The target was a DUF3343 domain-containing protein from Clostridium.

Target sequence: MNYIALFFTHSGAIKYNRFLRGKDIKTETSPIPRKLSSSCGIGVRFYMNENIDEILSEDLEKIYEIKEEDYNLVYQCE

Starting antibody Fv, with heavy (HC) and light (LC) chains each numbered sequentially: VH: QVQLVQSGAEVKKPGASVKVSCKASGYTFTSYSMHWVRQAPGQGLEWMGYIFPRNGSTKYNEKFRGKATMTSDTSASTAYMELSSLRSDDTAVYYCARRLSTSPYLGYWGQGTTVTVSS VL: DIVMTQSPSTLSASVGDRVTITCKASQDIYDILAWYQQKPGKAPKLLISDATTLQSGVPSRFSGSGSGTEFTLTISSLQPDDFATYFCQQVFDTPYTFGQGTKLEIK

A model of the two together, with the target as the first chain:
């Protein structure tokens, strides 16, 4: 499944990208899609088949699952 | 209002253990990691580690691996830090702290718990 | 571990003085650095986030600058309330290390 993570700050994006790469998860940083909004305009895209609970961290604002042209919210920091 | 209220001061003998609590209120406990910071008398601040209550994951400063054990009870909105095999150089004030809502910096602090280890 | 080296260890100054405290990181931490103020018997108080962002309620005489490996905290006109110990902290990579602190004494 393909995901995009969103962040409150640019520093969160930097830290989370390093976190995923440290787990051997390939990542790509990109501007967030126009359908989505976040405090930081940079997202981190990644692919994984496993339960995302193991890659949740304090640096995240939201994670969406990417389905074709749609986005399903799967995690949100409250 | 975010509040972190810690358990009271402890006096222990060498070899004992102590469990410090940090009760959180005013926010969703599982959404933010709880950090622990130590300050020995007259000394600076040392980051000990954190626990992320949503999934129970922890990260320790290697200096405290095997000394400190961080846990949480989500039903009580309470984080714990247990120190084992206490020595006199474990005498310190121990703080719990939570990051700001939108950035990783420690904006909310408990009042501190003094642990004194004496023979 | 990323080592944070703070200087000076103790600084004496008069009310109205401009003071500068420096913090050096042993590696590039971008701007992922905080400054804290701590008064005796109290928990630390966050002053500056992301090296330069002043926290709400912190007087505008406080400012932060720097990126990469060198950072400064400046108090433009020292007030009696500024007597405290100041710490930098990097939150780039675990362990999230603090500088050893700077005790600011008012003459």

Every structure and binding effect here was computed rather than measured.

## Trial 1: HC Pro104 to Met

So here's the deal with HC Pro104 to Met, in CDR-H3: it was predicted to bind worse than the starting design. Neither version could be placed reliably on the target, so contacts offered no explanation.

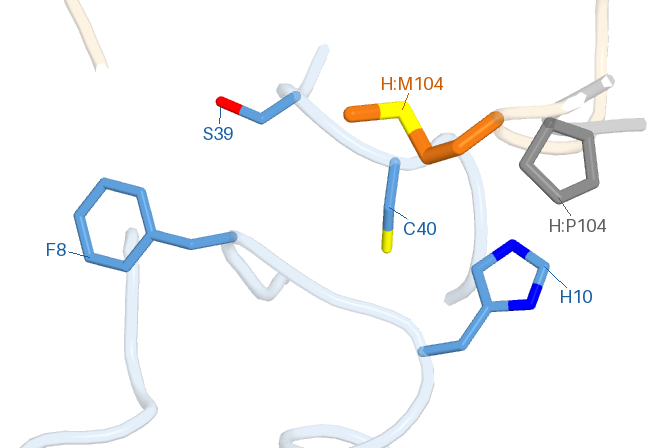
HC Pro104 to Met near target Phe8, His10, Ser39 and Cys40, with the old binder overlaid on the new model (old side chain gray, new orange, target blue). Dashes in these pictures mark polar contacts in a single prediction; the text counts only contacts that most of the models share.

## Trial 2: HC Phe52 to His, LC Phe92 to Gln

When HC Phe52 to His (CDR-H2) and LC Phe92 to Gln (CDR-L3) were applied together, binding was expected to weaken. The binding geometry remained uncertain, and neither change could be blamed alone. The starting design stayed.

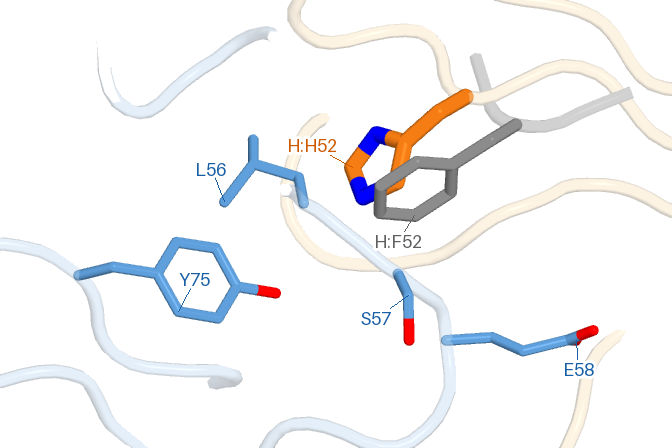
HC Phe52 to His beside target Leu56, Ser57, Glu58 and Tyr75.

## Trial 3: HC Ser33 to Ala, HC Ser103 to Asp

All told, the variant with HC Ser33 to Ala and HC Ser103 to Asp was predicted to bind more strongly, and it became the best design so far. A credible interface appeared. In CDR-H1, HC Ala33 rested against target Glu58 and hydrogen-bonded to it through the backbone, while HC Asp103 in CDR-H3 only grazed target Thr9. This trial alone could not divide the credit.

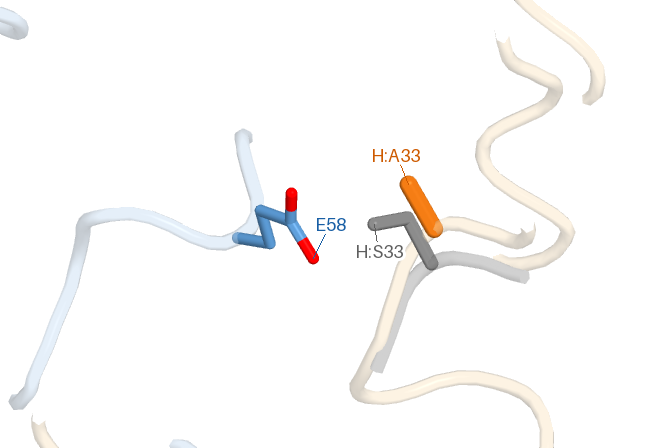
HC Ser33 to Ala beside target Glu58.

## Trial 4: HC Arg99 to Leu

Predicted affinity after HC Arg99 to Leu: sharply reduced. This CDR-H3 arginine had lain against target Glu58, hydrogen-bonded to its backbone and formed a salt bridge with target Asp59. Leucine offered that acidic loop neither charge nor a side-chain donor, probably explaining why no dependable binding geometry remained.

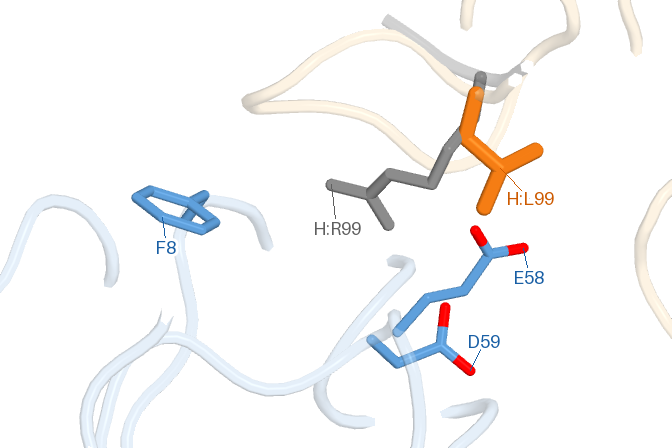
HC Arg99 to Leu, overlaid on the earlier complex, with target Phe8, Glu58 and Asp59.

## Trial 5: LC Tyr96 to Asp

In terms of modelled binding, LC Tyr96 to Asp in CDR-L3 was a step backward. A hydrogen bond to target Lys15 became a salt bridge, and contacts appeared elsewhere, but LC Ile32 lost its packing against that lysine. The new charge pair may not have repaid the cost of stripping water from aspartate.

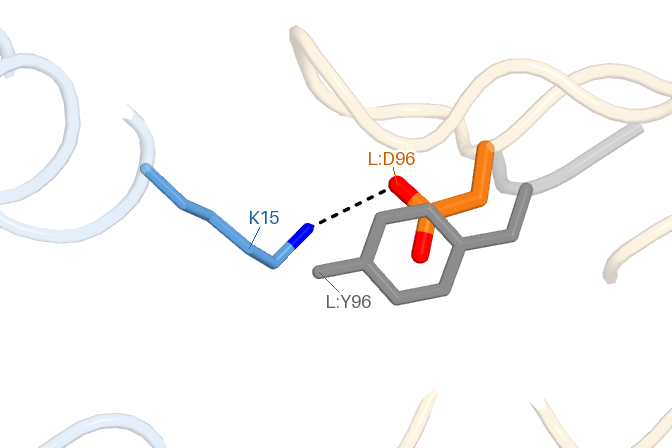
LC Tyr96 to Asp beside target Lys15.

## Trial 6: LC Val91 to Asp

Here's the deal with LC Val91 to Asp: computed binding was far worse. This CDR-L3 valine had hydrogen-bonded to target Lys15 through its backbone, and the variant had no trustworthy placement. Aspartate has the same backbone groups, so the likely trouble was a charge where the loop needed a nonpolar side chain.

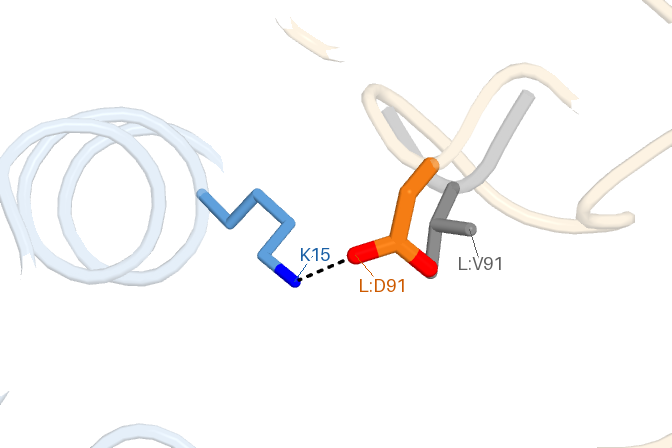
LC Val91 to Asp beside target Lys15.

## Trial 7: HC Arg54 to Tyr

When HC Arg54 to Tyr was applied in CDR-H2, binding was predicted to strengthen, and the change was kept. Tyrosine gave up a salt bridge with target Asp53 but still lay against target Leu56 and Tyr75, while HC Pro104 gained contact with target Ser11. An aromatic ring plausibly suited the leucine and tyrosine patch better than a flexible, charged chain.

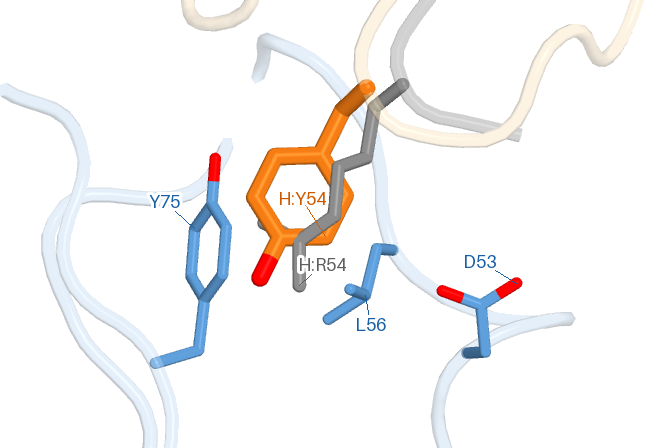
HC Arg54 to Tyr with target Asp53, Leu56 and Tyr75.

## Trial 8: LC Tyr30 to Asp

All told, the LC Tyr30 to Asp variant was expected to bind more weakly. The CDR-L1 ring had leaned on target Ile14, which aspartate hardly reached. LC Phe92 also lost that isoleucine, HC Pro104 lost target Ser11, and contacts around target Glu78 shifted. A short, charged side chain was probably poor cover for a hydrophobic spot on the helix.

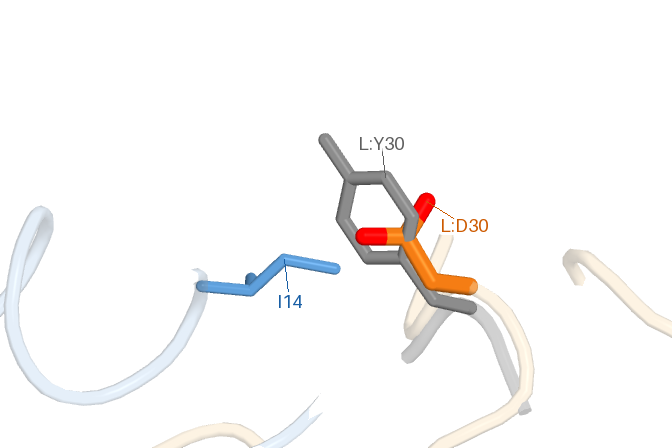
LC Tyr30 to Asp beside target Ile14.

## Trial 9: HC Ala33 to Ser

Computed affinity after returning HC Ala33 to Ser: reduced. Serine still touched and hydrogen-bonded to target Glu58, but alanine's bond had come from the backbone. Neighbouring residues gained contacts with the target's C-terminus, while HC Pro104 and LC Asp50 lost theirs with target Ser11. The reversal supported alanine on its own merits, perhaps because it seated the loop better.

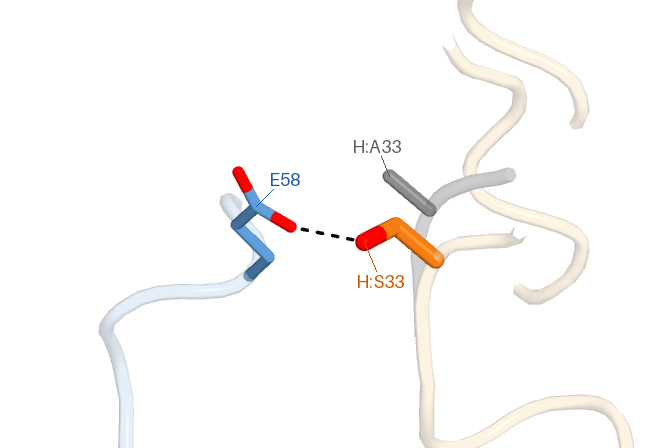
HC Ala33 to Ser beside target Glu58.

## Trial 10: HC Tyr32 to Val, HC Pro104 to Tyr

For predicted binding, HC Tyr32 to Val with HC Pro104 to Tyr was a big step backward. HC Tyr32 in CDR-H1 had only brushed target Glu58 and Cys77, while the proline had sat against target Ser11 and Lys15. No convincing complex emerged. The new ring may have crowded the helix, but either change could have been responsible.

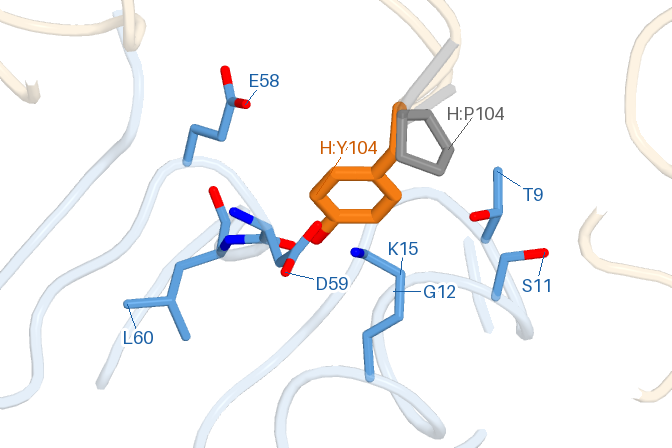
HC Pro104 to Tyr, overlaid on the earlier complex, with target residues including Ser11, Gly12, Lys15 and Asp59.

## Trial 11: HC Phe52 to Ser

The story with HC Phe52 to Ser: it was modelled as binding far worse. The ring had stretched across target Leu56, Ser57 and Glu58. Small, polar serine presumably left that surface uncovered, and the antibody's placement became uncertain.

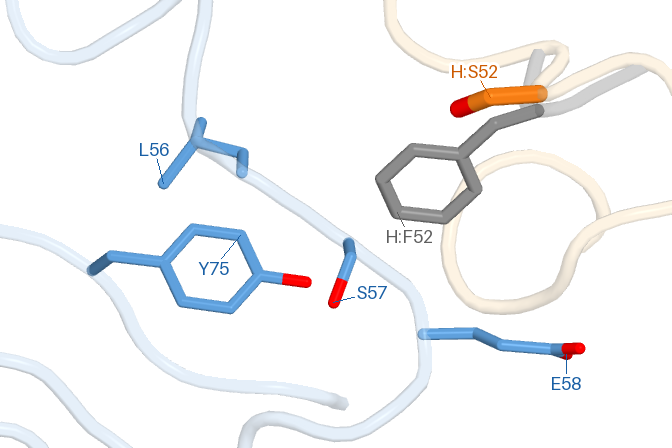
HC Phe52 to Ser, overlaid on the earlier complex, with target Leu56, Ser57, Glu58 and Tyr75.

## Trial 12: HC Arg99 to Asn

With HC Arg99 to Asn applied, binding was expected to weaken greatly. No reliable arrangement replaced the arginine's contacts with target Glu58 and Asp59. Asparagine can donate hydrogen bonds but is short and neutral. Taken with the leucine result, this suggested that the site needed reach and positive charge.

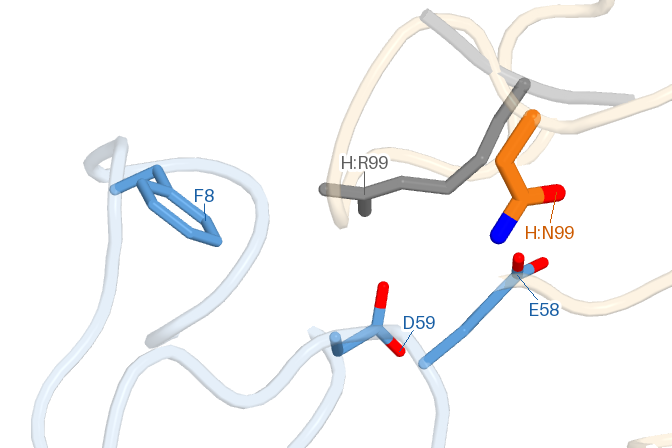
HC Arg99 to Asn, overlaid on the earlier complex, with target Phe8, Glu58 and Asp59.

## Trial 13: HC Phe52 to Tyr, HC Asp103 to Glu

All told, HC Phe52 to Tyr with HC Asp103 to Glu gave much weaker predicted binding. Tyrosine stayed against target Ser57 and Glu58 and added a hydrogen bond to target Tyr75, but lost target Leu56. Glutamate, like aspartate, merely skimmed target Thr9. Lost hydrophobic packing was a plausible cause, though neither change was tested alone.

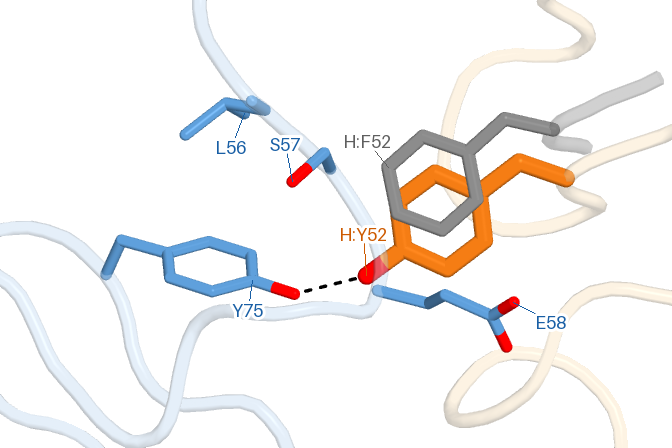
HC Phe52 to Tyr with target Leu56, Ser57, Glu58 and Tyr75.

## Trial 14: HC Pro104 to Val

Predicted affinity after HC Pro104 to Val: greatly improved, making this the best design so far. Valine kept the contact with target Lys15 and dropped the one with target Ser11, while HC Ser31 and HC Tyr32 settled against target Cys77. Those contacts hardly explained so large a gain.

Lifting proline's backbone constraint with a compact side chain may have improved the fit. Bulkier methionine and tyrosine had not helped, although the former was tried in the starting design and the latter alongside another change.

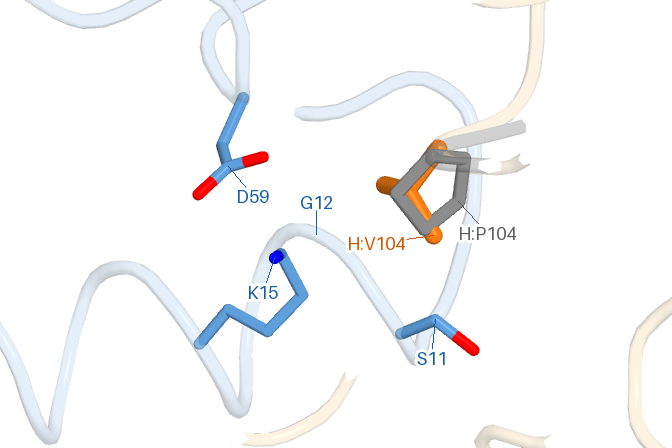
HC Pro104 to Val with target Ser11, Gly12, Lys15 and Asp59.

## Trial 15: HC Phe52 to Val

In terms of computed binding, HC Phe52 to Val fell far behind the best design so far. Without the ring across target Leu56, Ser57 and Glu58, the complex was no longer well defined. Hydrophobicity alone was apparently insufficient, and the broad, flat shape probably mattered too.

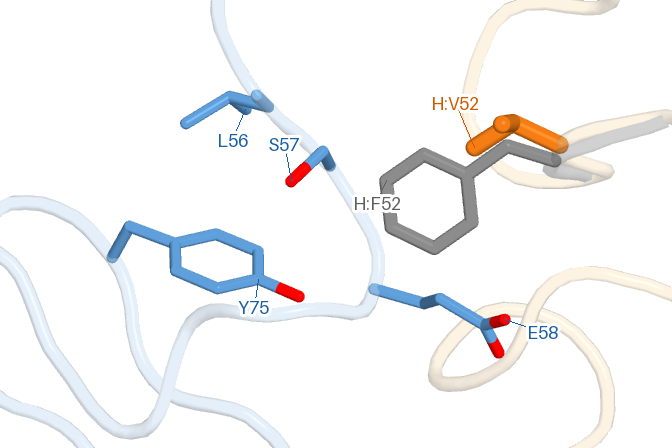
HC Phe52 to Val, overlaid on the earlier complex, with target Leu56, Ser57, Glu58 and Tyr75.

## Trial 16: HC His35 to Trp

So here's the deal with HC His35 to Trp in CDR-H1: it was predicted to bind far worse. Both side chains hydrogen-bonded to target Glu58, but with tryptophan, HC Ser31 and HC Tyr32 lost target Cys77, and HC Thr102 lost target Phe8. The larger ring likely nudged the surrounding loops out of position.

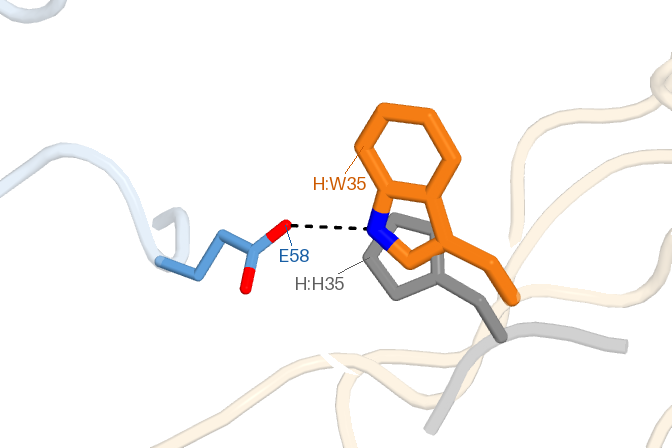
HC His35 to Trp beside target Glu58.

## Trial 17: LC Tyr96 to Ser

When LC Tyr96 to Ser was applied, modelled binding weakened. The hydrogen bond to target Lys15 disappeared, and serine found no lasting partner on the target. Packing elsewhere against target Ile14, Lys15 and Cys77 was also lost. As with aspartate, a short side chain seemed unable to support neighbouring contacts the way the ring had.

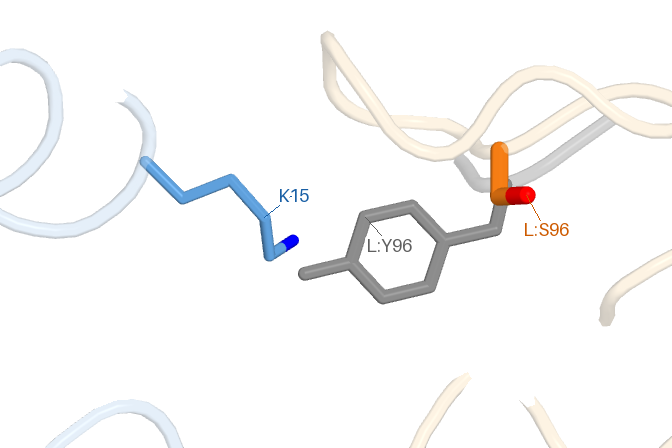
LC Tyr96 to Ser beside target Lys15.

## The best design and what this target favored

The best design overall carried HC Ser33 to Ala, HC Arg54 to Tyr, HC Ser103 to Asp and HC Pro104 to Val. It was predicted to bind far better than the start, with a confidently modelled interface.

Final sequence: VH: QVQLVQSGAEVKKPGASVKVSCKASGYTFTSYAMHWVRQAPGQGLEWMGYIFPYNGSTKYNEKFRGKATMTSDTSASTAYMELSSLRSDDTAVYYCARRLSTDVYLGYWGQGTTVTVSS VL: DIVMTQSPSTLSASVGDRVTITCKASQDIYDILAWYQQKPGKAPKLLISDATTLQSGVPSRFSGSGSGTEFTLTISSLQPDDFATYFCQQVFDTPYTFGQGTKLEIK

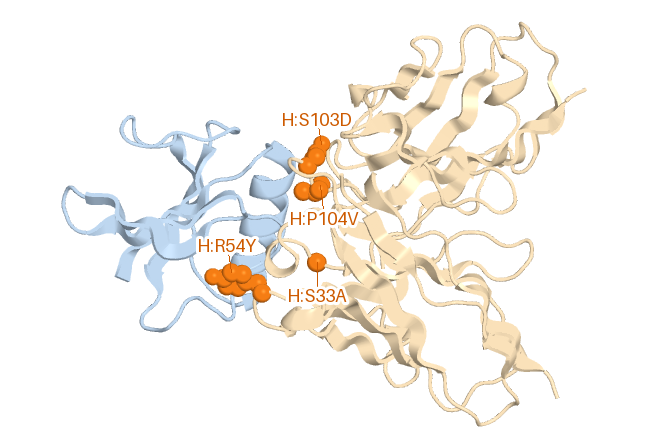
The whole final complex, with the target pale blue, the binder pale orange and the side chains that differ from the start as orange spheres.

The predictions favored a close fit around the target's acidic loop at Glu58: long, positive HC Arg99, small HC Ala33, and a modestly sized hydrogen-bonding residue at HC His35. Beside it, target Leu56 was best covered by the aromatic rings of HC Phe52 and HC Tyr54. HC Asp103 was never shown to help by itself.

Along the target's helix, they favored compact, nonpolar HC Val104 against target Lys15, with LC Tyr96 and the backbone of LC Val91 hydrogen-bonding to that lysine, and the ring of LC Tyr30 over target Ile14.

They argued against shrinking those aromatics, neutralizing HC Arg99, enlarging HC His35, or putting aspartate at LC positions 30, 91 or 96. Outside the acidic loop, preserving snug packing generally served predicted binding better than adding a salt bridge or hydrogen bond.